Reading a nanobody interface through its substitutions

The binder, a nanobody, covers a patch where a helix lies beside a strand on a nuclear transport factor 2 family protein from an unclassified Mycobacterium. The structures and binding effects here are a model's informed guesses, and none has been measured.

Target: MSTLQNKKVALGFFEAILSGDNESAASMLTDDCEFFFAGDLPLSGRHPAAGGLAIWGSITAAIEGEATFNFGFVTAEEDRVAIEAESFGSSGDVKFNNQYHFLVRVRDGKICQLKEYFDTLHVWEIVNPMFEGMPRAARASNLDEISGSIRR

Starting binder: QVQLVESGGRLVQTGGSLRLSCAASGDTSNIILMGWFRQAPGKEREFVAAIRQYSGKTYYADSVAGRFTISRDNAKNTVALQMNSLKPEDTAIYYCAANPSVRIGAEWSYWGQGTQVTVSS

Modelled complex:
């Protein structure tokens, strides 16, 4: 599968999610798709795709007003697509401006893994009440556990 | 960087038709929206039409809905604006624009140089 097609799958998924087209977005994921959120927030760690999507929905609901996403550089090699992005908007009287790096893996024209690297302190500052009572997932201990990207 | 080049602007008579084209070059992978804006003399630039690059969903200003059609050609990395039933008030410089964001109302990042459309009475 070409890197150009992999880029189209990855960006098409984000277009669908950000447009609220949840049916199209879900159809672009493999049945075994996993999301990974970097850092040490209660939401951080590995999730089934449905769990990851629910987390995104909860964060969106916790942010009052609208946030916008802009995509930066997109790089692809083999089965991976790396995407720079930023968001900005407001929550109450605090400005929200976060930077993201997504690493997306594509298998057979669908996303099988999505890793989100982001400014966790900024997320905490904006939506920390969302985390009250939320149990912490056990952190993955290495990249092999997360994605199998380092051989032993 | 994305670069946009418009073509197709000319003089046409009222009721006529015209097709504008916009060729995008450079790294367009992050471009989510492409569209057209126009600016008449003495007026502010206004939105005309947009198309989402991955879903193909289209959007139109009320003033052109039903008369203009935006389309894309993925093979040539181009976007076109078919303008039918042209009126003198459609006279303007038409700008192609592109954006790495899904929101139409957001500020757009890339602009072409513009192409003049003049509709005579």
């Amino acid at each position: 599968m070409s890197t150009l097609q992999n880029k189209k799958v990855a960006l098409g998924f984000f277009e669908a999610i950000l447009s609220g087209d949840n049916e199209s977005a879900a159809s672009m994921l493999t049945d075994d798709c996993e999301f990974f959120f970097a850092g040490d927030l209660p939401l951080s760690g590995r999730h089934p795709a449905a769990g990851g999507l629910a987390i995104w929905g909860s964060i969106t609901a916790a942010i009052e007003g609208e946030a916008t996403f802009n995509f930066g550089f997109v790089t692809a090699e083999e089965d991976r697509v790396a995407i720079e992005a930023e968001s900005f908007g407001s929550s109450g009287d605090v400005k929200f401006n976060n930077q993201y790096h997504f690493l997306v893996r594509v298998r057979d024209g669908k996303i099988c893994q999505l890793k989100e690297y982001f400014d966790t302190l900024h997320v905490w500052e904006i939506v920390n009440p969302m985390f009250e009572g939320m149990p912490r997932a056990a952190r993955a201990s290495n990249l092999d556990e997360i994605s199998g990207s380092i051989r032993r | 960087q994305v670069q946009l080049v418009e073509s197709g602007g000319r003089l046409v008579q009222t009721g006529g038709s015209l097709r504008l084209s916009c060729a995008a070059s450079g790294d367009t992978s992050n471009i989510i929206l492409m569209g057209w804006f126009r600016q008449a003399p003495g007026k502010e630039r206004e939105f005309v039409a947009a198309i989402r690059q991955y879903s193909g969903k289209t959007y139109y200003a009320d003033s052109v809905a039903g008369r203009f059609t935006i389309s894309r050609d993925n093979a040539k990395n181009t976007v076109a604006l078919q303008m039918n039933s042209l009126k003198p008030e459609d006279t303007a410089i038409y700008y192609c624009a592109a954006n790495p964001s899904v929101r139409i109302g957001a500020e757009w990042s890339y602009w072409g140089q513009g192409t003049q459309v003049t509709v005579s009475s």

Numbering is sequential along each chain, with no antibody scheme. The helical side of the patch runs from target Lys7 to Ser19, and the strand side from Glu66 to Val74. Each design alters the template, the best binder so far, which is initially the starting sequence.

1. Do valine in place of Asp27, leucine in place of Tyr54 and phenylalanine in place of Pro100 impair binding? Prediction: Yes, severely, and no reliable pose emerges. Asp27 only grazes the target, but Tyr54, in CDR2, lies against target Lys8, Leu11, Gly12 and Glu15, and Pro100, in CDR3, shares a backbone hydrogen bond with target Phe71. Either of those two substitutions could be costly.

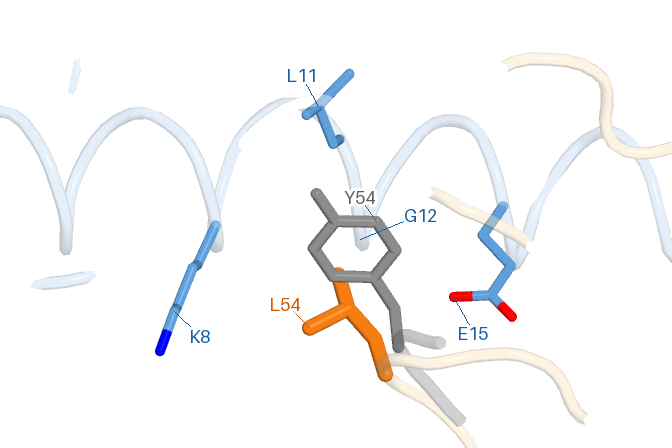
Leucine in place of Tyr54 near target Lys8, Leu11, Gly12 and Glu15, with the old side chain gray, the new one orange and target residues blue. These views use one predicted model apiece and draw its polar contacts as dashes; some don't hold up in repeat predictions, and the text doesn't count them.

2. Do glycine in place of Ser29, aspartate in place of Asn30 and histidine in place of Ser101 make the association less stable? Prediction: Yes, much less, with no dependable pose. In the template, Ser29 hydrogen-bonds to target Lys7, Asn30 to the backbone of target Phe71 and Gly72, and Ser101 to target Asn70 and the Phe69 backbone. Disturbing this network probably loosens the hold on the strand.

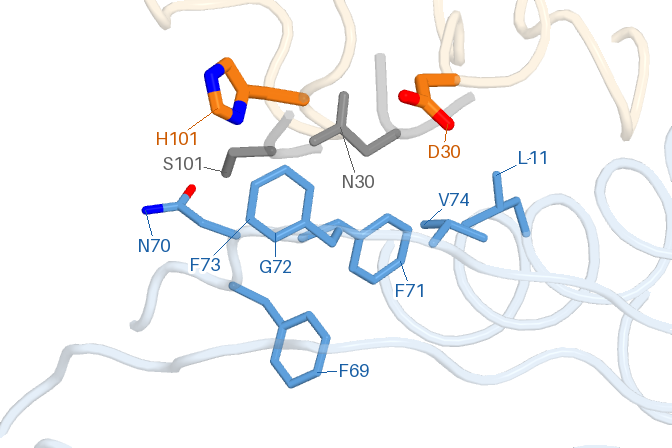
Aspartate in place of Asn30 and histidine in place of Ser101, beside target Phe69 through Val74.

3. What verdict describes binding with valine in place of Arg52, histidine in place of Ser55 and phenylalanine in place of Arg103? Prediction: Decline. It is steep, and the pose is unresolved. Originally, Arg52 hydrogen-bonds to target Ser19, Ser55 to target Glu15, and Arg103 forms a salt bridge with target Glu66. Removing two positive charges near glutamates plausibly contributes.

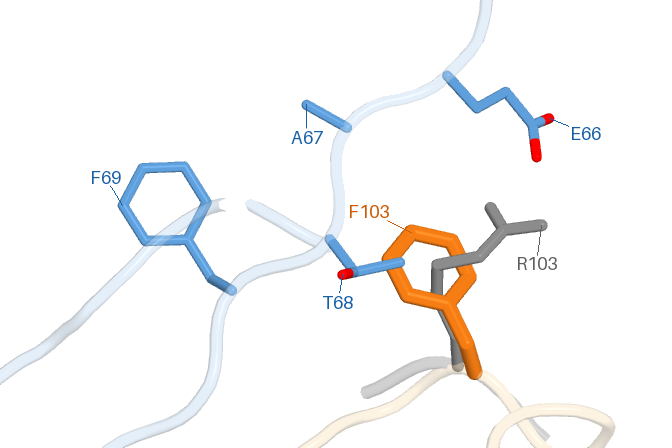
Phenylalanine in place of Arg103, laid onto the template's pose near target Glu66 and Thr68.

4. Do glutamate in place of Tyr54 and phenylalanine in place of Pro100 reduce affinity? Prediction: Yes, greatly, leaving no credible pose. Glutamate would trade the ring lying on the target helix for a negative charge near target Glu15. Phe100 also appears in design 1, however, and could account for both results.

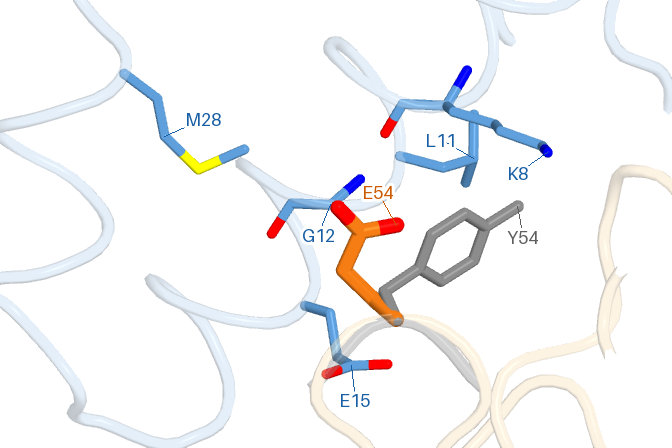
Glutamate in place of Tyr54, laid onto the template's pose near target Lys8, Leu11, Gly12 and Glu15.

5. Do serine in place of Asn30 and glutamine in place of Ser101 impair binding? Prediction: Yes, badly, and the binder cannot be placed with confidence. Both original side chains hydrogen-bond to the backbone of the target strand. The replacements remain polar, but one is shorter and the other longer, suggesting that reach matters.

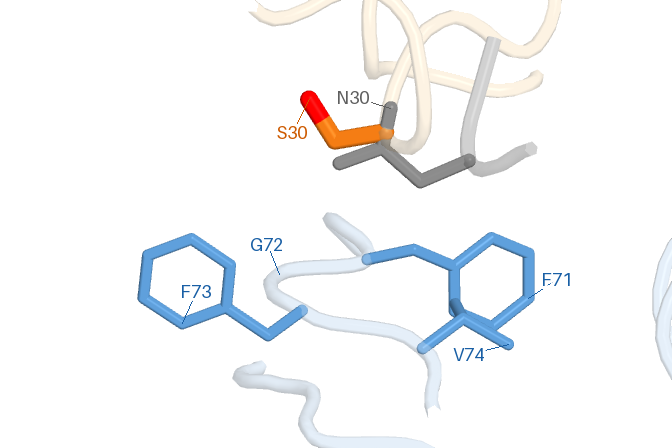
Serine in place of Asn30, near target Phe71, Gly72 and Val74.

6. Does serine in place of Ala106 make the association less stable? Prediction: Yes, it becomes less stable. Ala106, in CDR3, has no persistent target contact, and serine merely brushes target Thr68. These contacts do not explain the loss.

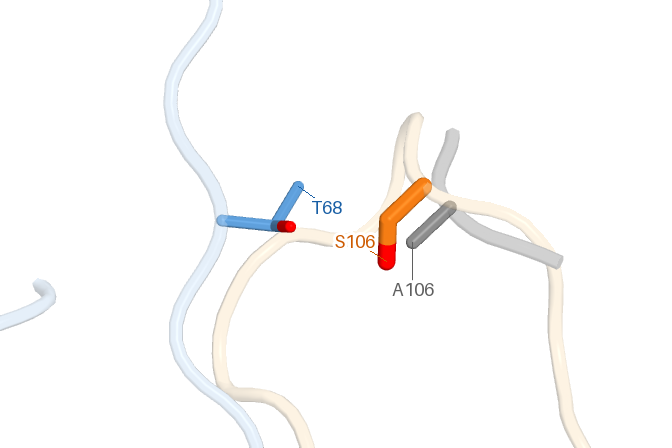
Serine in place of Ala106, near target Thr68.

7. What verdict describes binding with methionine in place of Ile32, tryptophan in place of Gln53 and arginine in place of Gly105? Prediction: Improvement. Met32, in CDR1, rests on target Glu15 and Phe71 as isoleucine does. Gln53 scarcely reaches Glu15, whereas Trp53 hydrogen-bonds to it through the binder's backbone. Position 105 makes no lasting contact either way. The added bond may help, though no substitution is tested alone. All three enter the template.

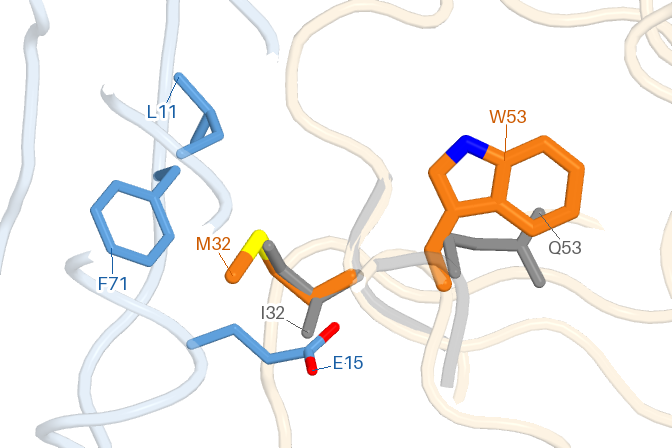
Methionine in place of Ile32 and tryptophan in place of Gln53, near target Leu11, Glu15 and Phe71.

8. Do glutamine in place of Asn30, threonine in place of Pro100 and leucine in place of Val102 reduce affinity? Prediction: Yes, sharply, with no trustworthy pose. In the template, Asn30 and Pro100 both hydrogen-bond to the backbone of target Phe71, while Val102 sits against target Glu15 and Leu18. Longer side chains at 30 and 102 may fit these sites poorly.

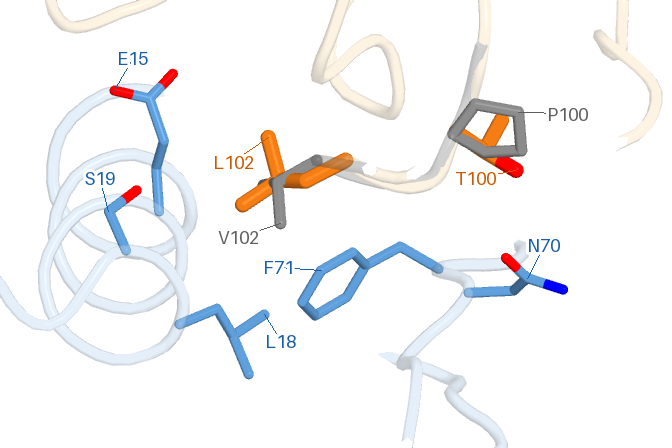
Leucine in place of Val102 and threonine in place of Pro100, near target Glu15, Leu18, Asn70 and Phe71.

9. Does alanine in place of Pro100 impair binding? Prediction: No, it improves binding. The backbone hydrogen bond to target Phe71 survives, while binder Arg52 loses its bond to target Ser19. The contacts leave the gain unexplained, although removing proline's ring may let the loop settle more comfortably. Ala100 joins the template.

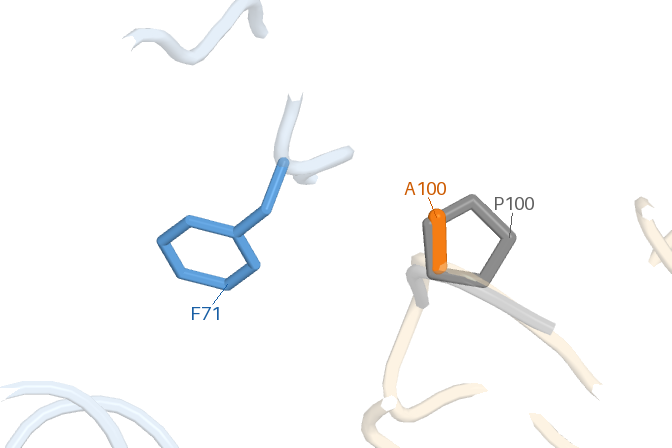
Alanine in place of Pro100, beside target Phe71.

10. Do isoleucine in place of Tyr54, asparagine in place of Ser101 and leucine in place of Val102 make the association less stable? Prediction: Yes, far less. Ile54 keeps target Leu11 and Gly12 but loses Lys8 and Glu15, and Leu102 loses target Leu18. Asn101 touches target Thr68 and bonds to Asn70, giving up the Phe69 backbone. Binder Trp53 loses its bond to Glu15, Ser29 trades target Lys7 for the Val74 backbone, and Arg52 regains target Ser19. Thinner coverage of the helix probably outweighs the gains.

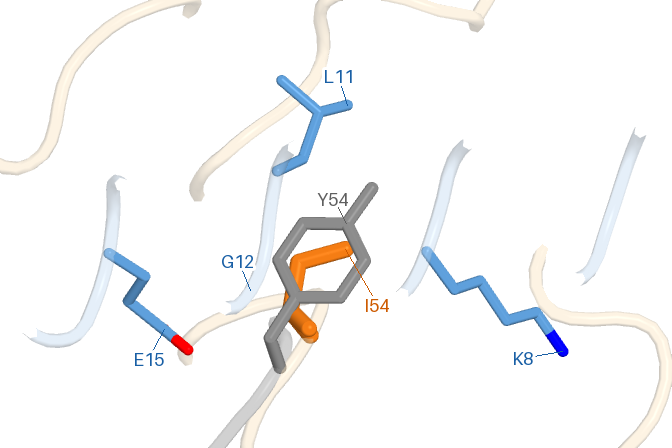
Isoleucine in place of Tyr54, near target Lys8, Leu11, Gly12 and Glu15.

11. What verdict describes binding with histidine in place of Asn30 and aspartate in place of Ser55? Prediction: Decline. The drop is large, and the binder adopts a different pose. His30 has no stable contact where asparagine holds target Phe71. Asp55 lies against target Pro48, whereas serine hydrogen-bonds to target Glu15. Repulsion between the two carboxylates may help displace the binder.

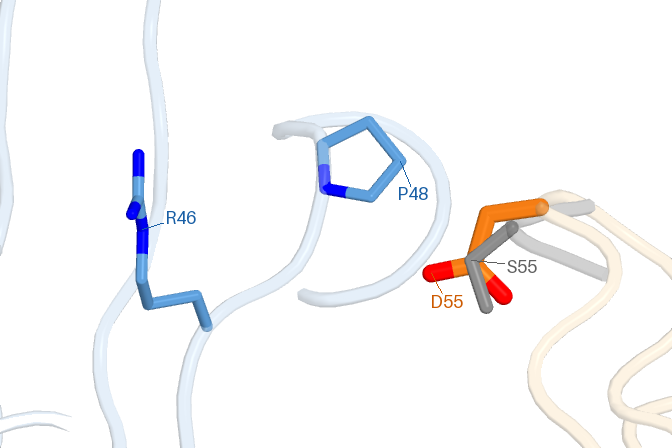
Aspartate in place of Ser55 near target Arg46 and Pro48, with the old binder laid onto the new pose.

12. Do asparagine in place of Asp27 and glutamine in place of Arg52 reduce affinity? Prediction: Yes, heavily, and no convincing pose remains. Asp27 only skims target Phe73, while Arg52 lies against target Glu15 and Ser19. Losing arginine's length and charge seems the likelier cause.

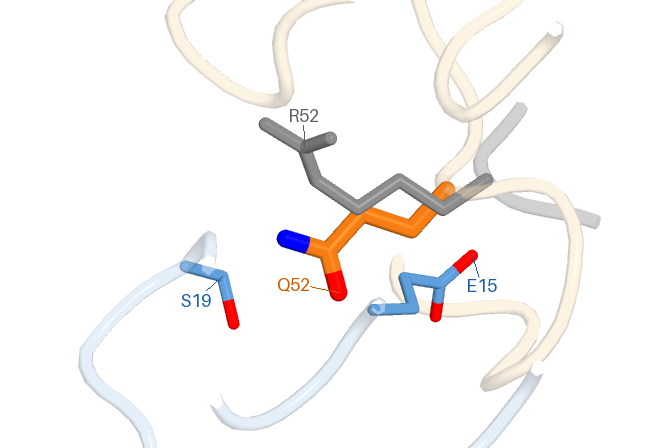
Glutamine in place of Arg52, near target Glu15 and Ser19.

13. Does serine in place of Asn30, on its own, impair binding? Prediction: Yes, severely. Serine still touches target Phe71 but loses the hydrogen bond to its backbone. Binder Ser29 and Ser101 also lose their bonds to target Lys7 and Phe69, and Arg103 leaves target Thr68. Asparagine's amide appears to anchor the wider interface.

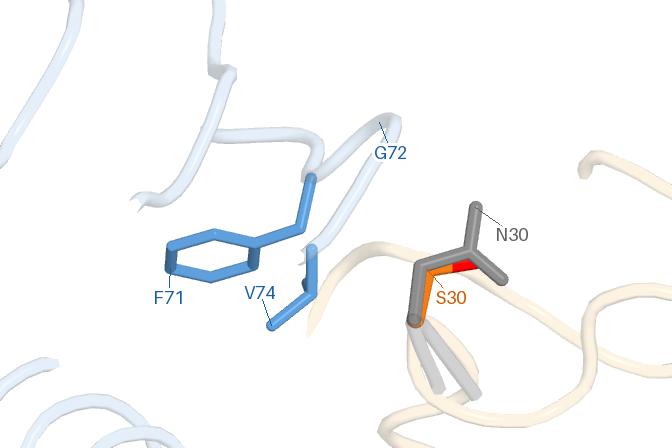
Serine in place of Asn30, beside target Phe71, Gly72 and Val74.

14. Do valine in place of Ala100 and serine in place of Ala106 make the association less stable? Prediction: No, it becomes more stable. Val100 keeps the backbone bond to target Phe71 and adds packing against Asn70, while binder Asn30 recovers its bond to the target Gly72 backbone. Position 106 has no steady contact before or after. Since Ser106 alone is unfavorable in design 6, valine is the likelier contributor, though the template has since changed. Both are carried forward.

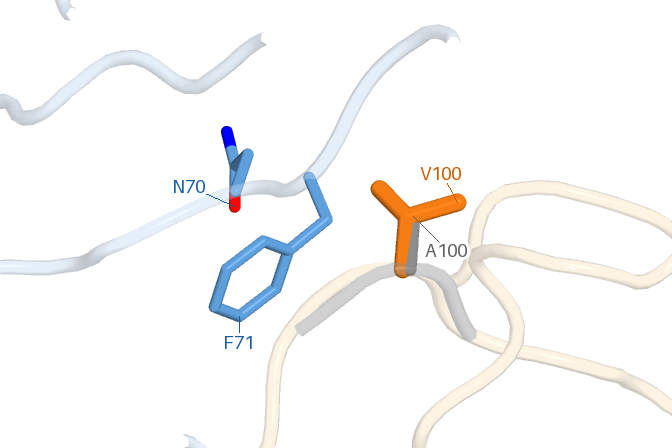
Valine in place of Ala100, beside target Asn70 and Phe71.

15. What verdict describes binding with alanine in place of Asn30 and leucine in place of Tyr54? Prediction: Decline. It is pronounced, with no reliable pose. Alanine lacks the amide that bonds to target Phe71 and Gly72, and leucine lacks the broad ring that spans target Lys8 to Glu15. Both sides of the patch probably suffer.

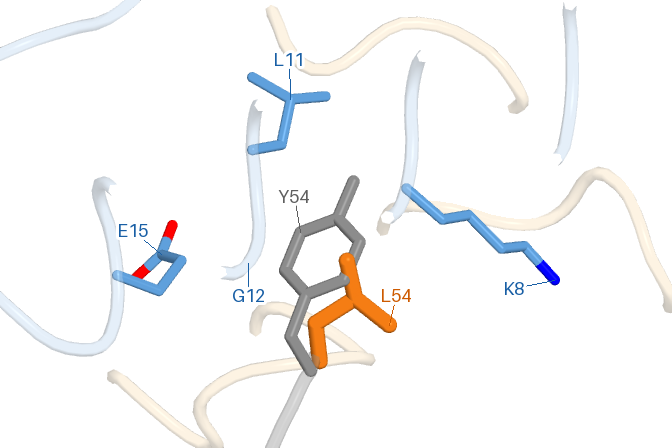
Leucine in place of Tyr54, near target Lys8, Leu11, Gly12 and Glu15.

The best binder is design 14, which carries Met32, Trp53, Val100, Arg105 and Ser106. Its modelled interface is confident, and it is predicted to bind far better than the starting sequence.

Final binder: QVQLVESGGRLVQTGGSLRLSCAASGDTSNIMLMGWFRQAPGKEREFVAAIRWYSGKTYYADSVAGRFTISRDNAKNTVALQMNSLKPEDTAIYYCAANVSVRIRSEWSYWGQGTQVTVSS

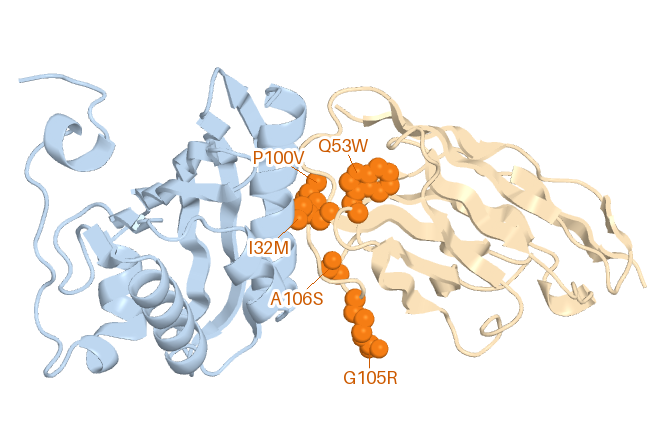
The final complex, with the target pale blue, the binder pale orange and side chains that differ from the start as orange spheres.

On the target strand, the predictions favor asparagine at binder position 30, bonding to the Phe71 and Gly72 backbone, and a small nonpolar side chain, alanine or valine, at 100. Binder Arg103 supplies a positive partner for target Glu66, and Ser29 a hydroxyl for target Lys7.

On the helix, they favor a broad aromatic ring at binder position 54 and compact Val102 against target Leu18. Target Glu15 is the hub, flanked by binder Met32 and Arg52 and hydrogen-bonded by the backbone of positions 53 to 55 and the Ser55 hydroxyl.

The clearest thing to avoid is replacing binder Asn30. Designs that remove Tyr54 or Arg52, put an acid near target Glu15, enlarge Ser101 or Val102, or place phenylalanine at 100 also fare poorly in the predictions, although each of those substitutions is seen only alongside others.